Designing a minibinder for a bacterial nicotinate-nucleotide adenylyltransferase

The chemical problem at this site is to cover a mixed surface of helices and loops, where aliphatic side chains and aromatic rings lie beside polar groups and exposed backbone. Burying the oily parts is favorable, but a polar group that loses its water needs a new partner. The target is a probable nicotinate-nucleotide adenylyltransferase from bacteria, and the binder has 78 residues.

Target sequence: MPPASAPERAPRRVALYGGSFNPPHHGHVLIATWALASGRFDEVRLVPAFGHAFGKALAPFEARCRMVAAACAHLGERVVVDPIEGRLPAPSYTVDTVRALLAEAATAADDLALTLVMGTDSWIAREKWREWPALLALLAGRVLVVGREGYPAPTDVDVPFTLPDVSSTAARARLAAGAADTTLVPPAVLAIALGEGLYP

Starting binder: MRRRRRRRREEEKEELRRRFEQIREAFPGVNDEFFDYYESIMLRIFEDAEESGFDADPEFWKRMLELFVKLLKAERER

Computed backbone of the complex, before any changes:
Amino acid sequence: MPPASAPERAPRRVALYGGSFNPPHHGHVLIATWALASGRFDEVRLVPAFGHAFGKALAPFEARCRMVAAACAHLGERVVVDPIEGRLPAPSYTVDTVRALLAEAATAADDLALTLVMGTDSWIAREKWREWPALLALLAGRVLVVGREGYPAPTDVDVPFTLPDVSSTAARARLAAGAADTTLVPPAVLAIALGEGLYP
Amino acid sequence: MRRRRRRRREEEKEELRRRFEQIREAFPGVNDEFFDYYESIMLRIFEDAEESGFDADPEFWKRMLELFVKLLKAERER
């Protein structure tokens, strides 16, 4: 006799990692690597920002998407680059991106459990984010904070590790100085940045 | 007791260092600063898990190192 009912299938667990990726660097790749290796997620979804909220120039959106995809290609099909913010009104706010992702999933009958990956600085400043309480409700409270060297580790949220101080600003400065090496960026990112003249 | 748990963690950390040394020897053409950066972060993750009480899945480090080796293989083939 079969059981009266099978349990409802668990939602698909997705780590949502947004950023400018201008360019992507080793820290970004390590966050995706950790998330995949953790066993906590069925997918890591990298979401490049379409434009900067405060008006500063970024490398072209499509190039940044290509660089992120190249940086993470070795991680396999469970790490995906989602260009969704190129389809949203600019500037894109995280709450609107999450709403759009959940709406697309609902249309596809795909039951998602989204976890937002944030840096410490963003977590500390979270109340300044557009509609933070609504965003947190959409996530059902699921947030993962990556510690950042130079910031105190928060004690009120899941902080599994801390990154050294590596930034896209430092990576851009090295490229502009003619330092064509992989010190801060993966070789695949370096190849795209140099081949397309992205950070002169 | 705390001493035995600390000794086990110290042995695990030393084993992780040995695994990094083995991997580095297998990929001699890889940029040292690139390798050092990934190694330093992975060791930081190990230490943070111990200090924070975060209990990593025993297979976590196997998966981390396998993914790192995939990165190194992809870069070797460029």
């Amino acid at each position: 006799m079969p059981p009266a009912s099978a349990p409802e299938r668990a939602p698909r667990r997705v780590a949502l990692y947004g950023g400018s990726f201008n360019p992507p660097h080793h820290g970004h790749v390590l966050i995706a690597t950790w998330a995949l290796a953790s066993g906590r997620f069925d997918e890591v979804r990298l979401v490049p920002a379409f434009g900067h909220a405060f008006g500063k120039a970024l490398a072209p959106f499509e190039a940044r998407c290509r660089m992120v995809a190249a940086a993470c290609a070795h991680l396999g099909e469970r790490v995906v680059v989602d260009p969704i913010e190129g389809r949203l009104p600019a500037p894109s706010y995280t709450v609107d991106t999450v709403r759009a992702l959940l709406a697309e999933a609902a249309t596809a009958a795909d039951d998602l459990a989204l976890t937002l990956v944030m840096g410490t600085d963003s977590w500390i400043a979270r109340e300044k984010w557009r509609e933070w309480p609504a965003l947190l409700a959409l996530l059902a409270g699921r947030v993962l904070v990556v510690g950042r060297e130079g910031y105190p580790a928060p004690t009120d949220v899941d902080v599994p590790f801390t990154l050294p101080d590596v930034s896209s600003t430092a990576a851009r400065a090295r490229l502009a100085a003619g330092a064509a090496d992989t010190t801060l960026v993966p070789p695949a990112v370096l190849a795209i940045a140099l081949g397309e003249g992205l950070y002169p | 007791m705390r001493r035995r748990r600390r000794r086990r963690r110290e042995e695990e950390k030393e084993e992780l260092r040995r695994r990094f040394e083995q991997i580095r020897e297998a990929f001699p053409g890889v940029n040292d600063e690139f390798f050092d950066y990934y190694e330093s972060i992975m060791l930081r993750i190990f230490e943070d898990a111990e200090e924070s009480g975060f209990d990593a899945d025993p297979e976590f480090w196997k998966r981390m190192l396998e993914l790192f080796v995939k990165l190194l293989k992809a870069e070797r083939e460029r």

All structures and outcomes here come from prediction, and none has been measured. The modelled binder meets the target mainly through its second and third helices. Substitutions are always in the binder, and each variant is compared with its parent, the best design up to that point.

What follows from E to L at position 33 with R to L at position 63? The pair is predicted to be strongly deleterious. In the parent, E33 in the second helix hydrogen-bonds to target T183, and R63 in the third to the backbone of target A37. Leucine can make neither bond, which may explain why no reliable pose emerges. The starting design stays.

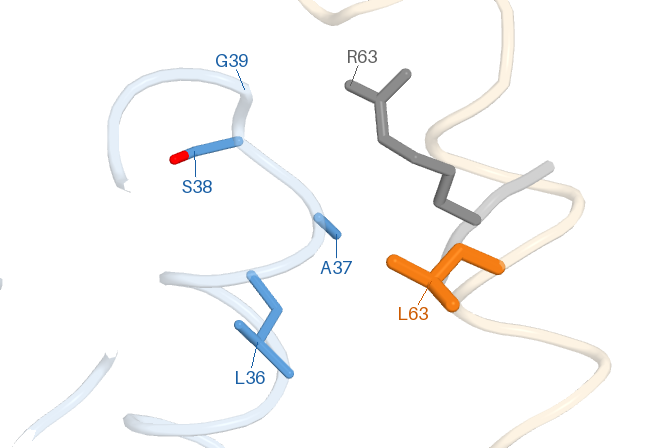
R to L at position 63 near target L36, A37 and S38, with the old side chain gray, the new one orange and target residues blue. The close-ups each come from a single predicted structure, whose polar contacts are dashed; the discussion ignores those that don't recur across predictions.

How does F to Y at position 60 fare with R to F at position 78? Predicted binding is much weaker, and the pair is dropped. Binder F60 rests on target W34, A37 and S38, while the terminal R78 touches target A188. The added hydroxyl might crowd the target helix, but without a dependable pose this is only a guess.

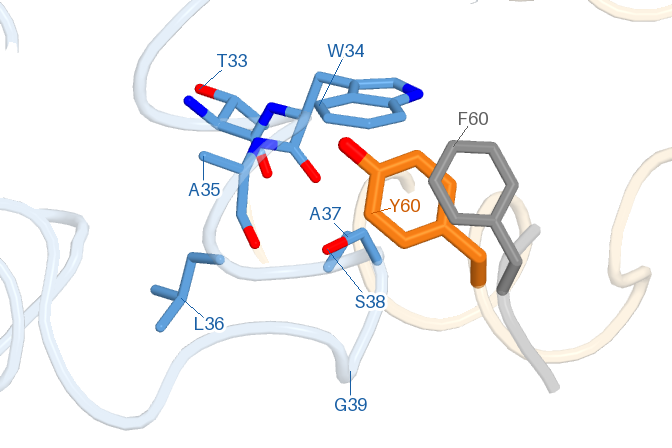
F to Y at position 60, overlaid on the parent's pose, near target W34, A37 and S38.

What about I to T at position 41 with F to V at position 60? Predicted affinity increases. In the second helix, T41 keeps isoleucine's contacts with target L30 and P164 and trades L163 for F161. V60 only grazes the patch that phenylalanine covered. Binder Y37 gains contact with target G27 and a hydrogen bond to the backbone of P164, and binder N31 replaces E33 in bonding to target T183. Smaller side chains may let the helices settle differently, though neither substitution can be credited alone. This variant becomes the parent.

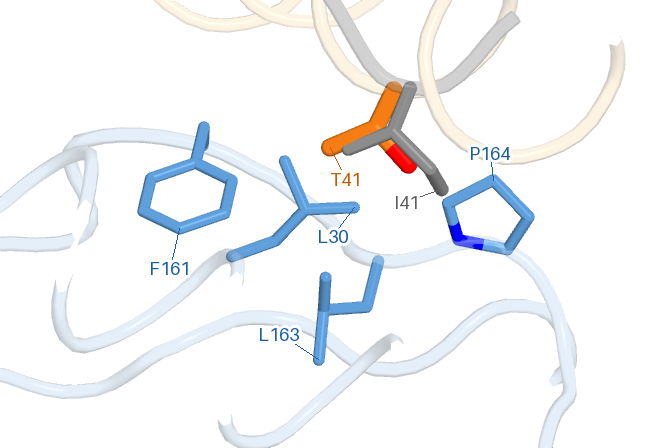
I to T at position 41 beside target L30, F161, L163 and P164.

What does R to N at position 44 do alongside D to Y at position 57? The result is predicted to be neutral. R44 lies against target T162, whereas N44 hydrogen-bonds to its backbone and to target E149. Loop position 57 makes no lasting contact either way. The new bonds may be offset by binder T41 leaving target P164. The parent is kept.

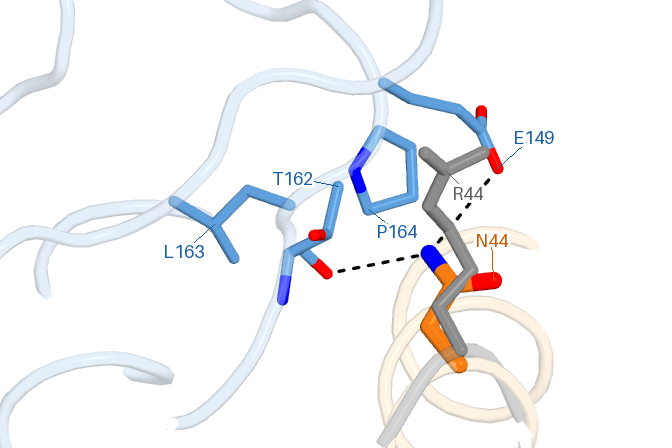
R to N at position 44 near target E149 and T162.

How does the binder respond to Y to I at position 38 and L to E at position 67? Predicted affinity decreases sharply, and no reliable pose is found. Binder Y38 hydrogen-bonds to target H26 and lies against H26 and L30, while L67 sits on target T33, L36 and L75. Isoleucine cannot make that bond, and glutamate would bring charge to a largely oily patch. Either could be responsible, and neither is kept.

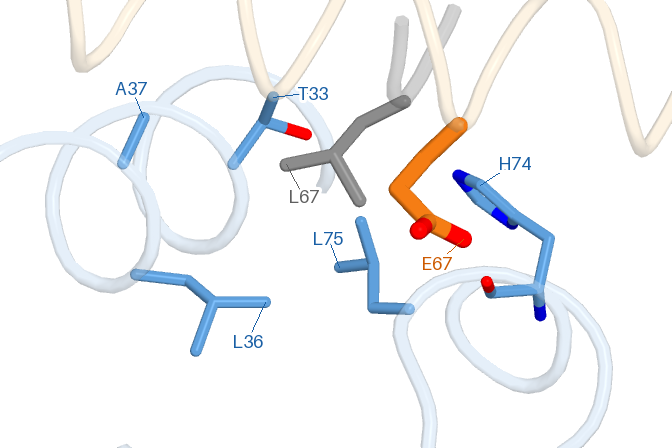
L to E at position 67, overlaid on the parent's pose, near target T33, L36 and L75.

What comes of A to F at position 49 with R to M at position 63? This is predicted to impair binding severely and is set aside. Binder A49, in the second helix, has no steady target contact, and methionine cannot repeat arginine's bond to the backbone of target A37. No trustworthy pose remains to show which matters.

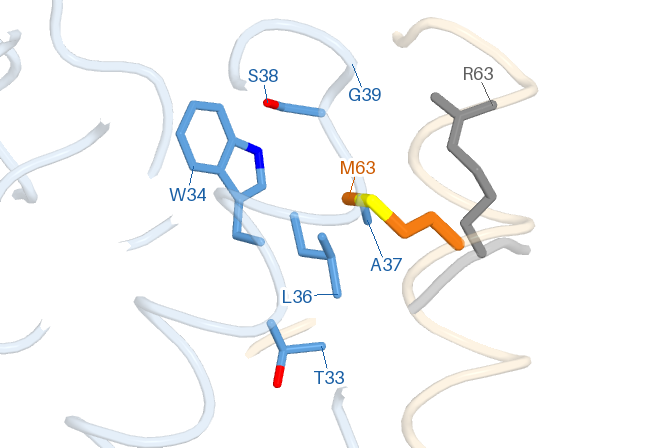
R to M at position 63, paired with F49 and overlaid on the parent's pose, near target A37 and S38.

And A to L at position 49, again with R to M at position 63? Predicted binding is again much weaker, with no reliable pose, so the parent stands. Every replacement of binder R63 has removed its hydrogen bond, which suggests a common cause, although bulk at position 49 could also hurt.

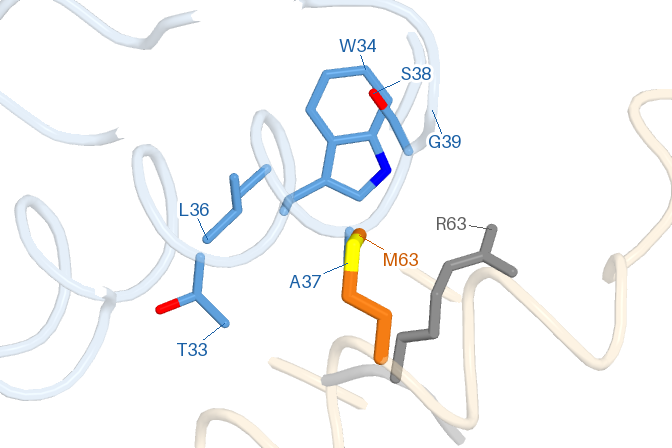
R to M at position 63, paired with L49 and overlaid on the parent's pose, near target A37 and S38.

What is the effect of E to Q at position 33 with R to M at position 78? Predicted affinity is essentially unchanged. Q33 touches target T183, as glutamate does in this parent, and M78 adds target P187 to the existing contact with A188. Neither charge appears essential, but the variant is not adopted.

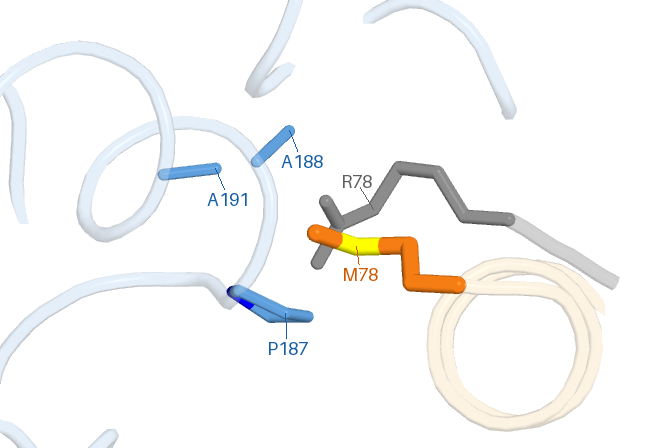
R to M at position 78 beside target P187 and A188.

Where do M to F at position 64 and L to Y at position 67 lead? They are predicted to be strongly deleterious. Binder M64 touches target T33 and W34, but F64 keeps only T33. Y67 leaves leucine's patch for target V29 and H74. The pose shifts and loses contacts with target T183 and P187 while gaining others, suggesting that the rings fit poorly under the third helix. Both are discarded.

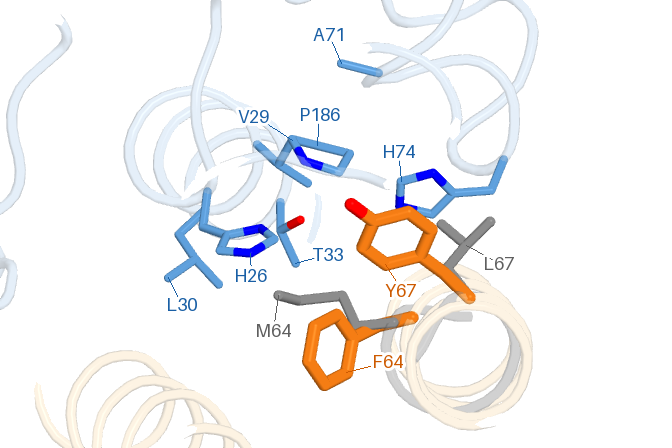
L to Y at position 67 and M to F at position 64, with the parent overlaid on the new pose, near target V29, T33 and H74.

How does Y to R at position 38 work with V to M at position 60? Predicted binding is far weaker. Binder R38 still touches target L30 but loses both the packing and the hydrogen bond with H26. M60 makes fuller contact than valine with target W34, A37 and S38, so covering that patch is apparently not enough to compensate. The parent is unchanged.

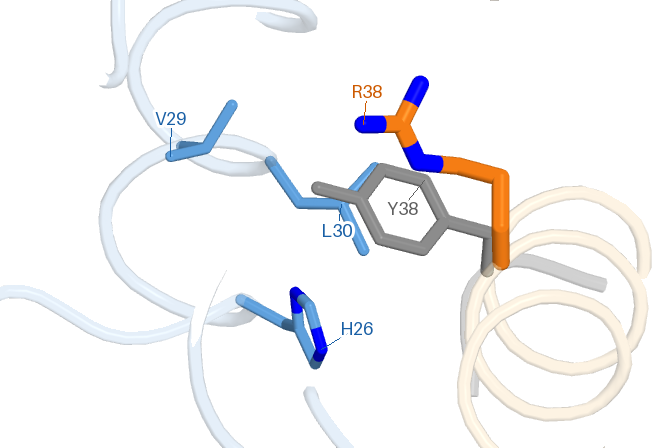
Y to R at position 38 near target H26 and L30.

What happens with S to G at position 40 and L to I at position 71? Predicted affinity drops steeply, and the pair is rejected. Binder S40 just brushes target P164, and L71 rests on target H74. These contacts do not explain the loss of a reliable pose, though both new residues favor helices less than those they replace.

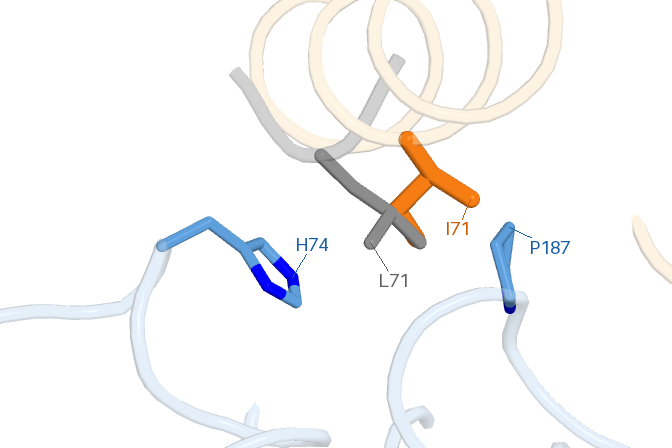
L to I at position 71 near target H74 and P187.

What about I to M at position 45 with E to I at position 75? The pair is predicted to be beneficial. In the second helix, I45 touches only target F161, while the longer, flexible M45 also reaches L30, W34 and L163. In the third, I75 keeps the contact with target P187, now with a nonpolar side chain. Binder A49 gains a backbone hydrogen bond with target P160, and binder F54 meets target R40, although contacts with target T183 fade. Fuller hydrophobic packing is a plausible cause, but the substitutions are not tested separately. This becomes the parent.

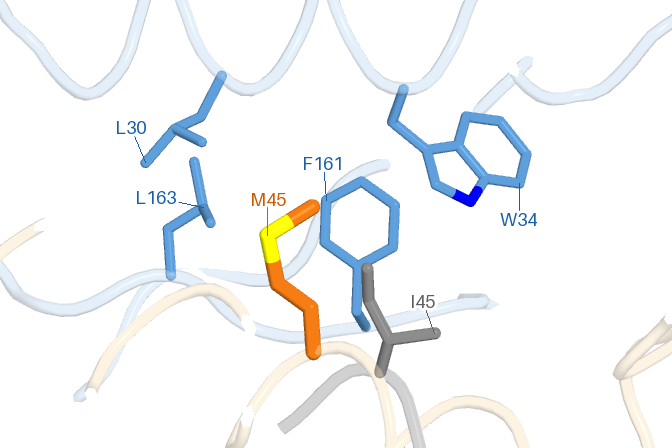
I to M at position 45 among target L30, W34, F161 and L163.

What results from Y to H at position 38 and R to A at position 44? They are predicted to impair binding greatly, leaving no dependable pose. Histidine is shorter than tyrosine and may miss target H26. Alanine removes the salt bridge that R44 makes with target E149 in this parent. Either loss could matter, and neither substitution is kept.

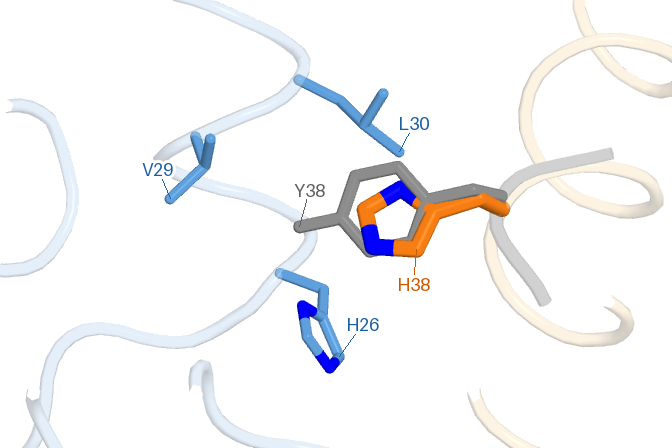
Y to H at position 38 near target H26 and L30.

How do M to W at position 45 and M to Y at position 64 fare? Predicted binding is much weaker, and the parent stays. The binder takes a different pose, with W45 against target H26 and P187, away from methionine's hydrophobic cluster. Y64 touches target L30 instead of T33, W34 and A37. The rings are probably too bulky for the original arrangement.

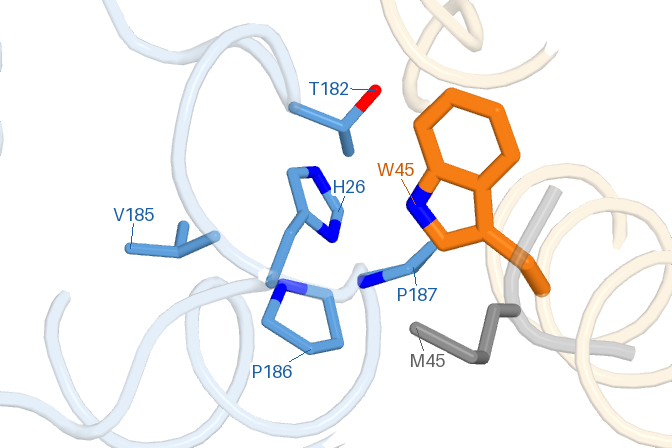
M to W at position 45, with the parent overlaid on the new pose, near target H26 and P187.

What does E to R at position 10 do with M to V at position 64? Predicted affinity decreases, so the pair is dropped. Position 10, in the first helix, has no steady target contact before or after. V64 loses target W34 and only skims T33 and A37, which may contribute to the decline.

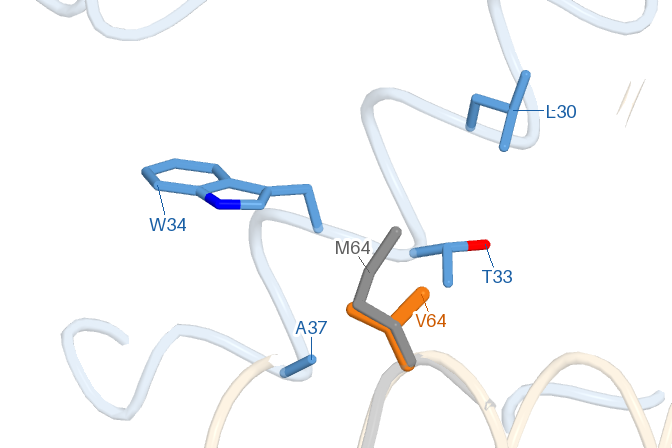
M to V at position 64, paired with R10, near target T33, W34 and A37.

And R to I at position 9 with M to V at position 64? This is predicted to be neutral, and the parent is retained. Position 9 also makes no lasting contact, and V64 is again only lightly engaged, but the backbone of binder F54 gains a hydrogen bond to target R40. That bond may compensate, or the earlier decline may owe something to binder R10. Valine itself is not clearly harmful.

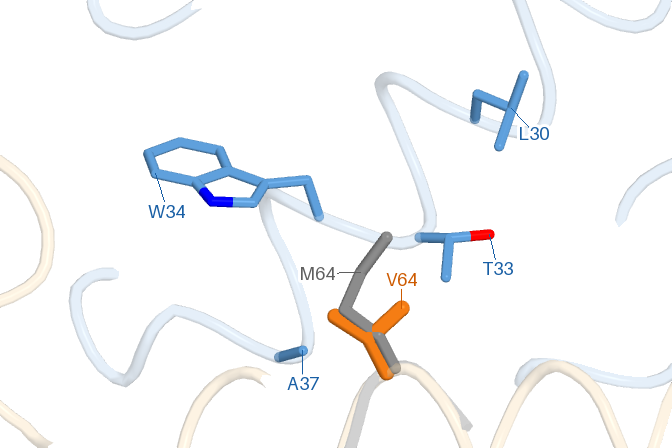
M to V at position 64, paired with I9, near target T33, W34 and A37.

The best design overall carries I to T at position 41, I to M at position 45, F to V at position 60 and E to I at position 75. Its interface is confidently modelled, and its predicted binding is much stronger than that of the start.

Final binder: MRRRRRRRREEEKEELRRRFEQIREAFPGVNDEFFDYYESTMLRMFEDAEESGFDADPEVWKRMLELFVKLLKAIRER

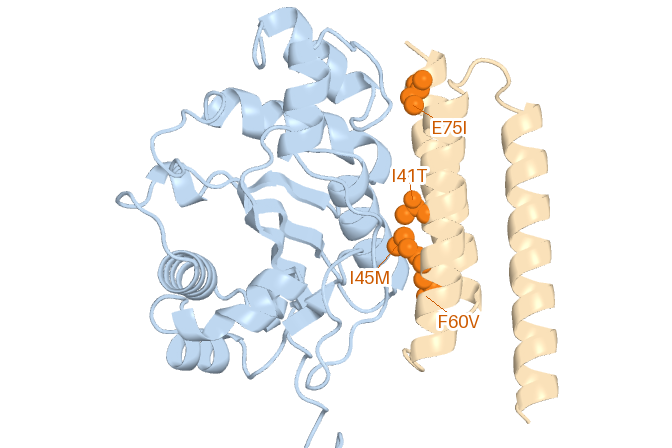
The final complex, with the target pale blue, the binder pale orange and side chains that differ from the start as orange spheres.

The predictions favor a second helix with aromatic F34, Y37 and Y38 around target H26, a compact T41 against target L30 and P164, and a flexible M45 among target L30, W34, F161 and L163. In the binder's loop, F54 covers target W34, R40 and P160. Along the third helix they favor aliphatic side chains: a small V60 by target A37 and S38, M64 and L67 around target T33, L71 on target H74 and I75 on target P187.

They also favor keeping polar links, from binder Y38 to target H26, from R63 to the backbone of target A37, from D48 and A49 to the target backbone at T162 and P160, and from a polar residue at position 44 to target E149. They disfavor replacing binder Y38 or R63, placing large rings at binder positions 45, 64 or 67, and putting charge at 67. Because every variant pairs its substitutions, these preferences remain inferences about the individual positions.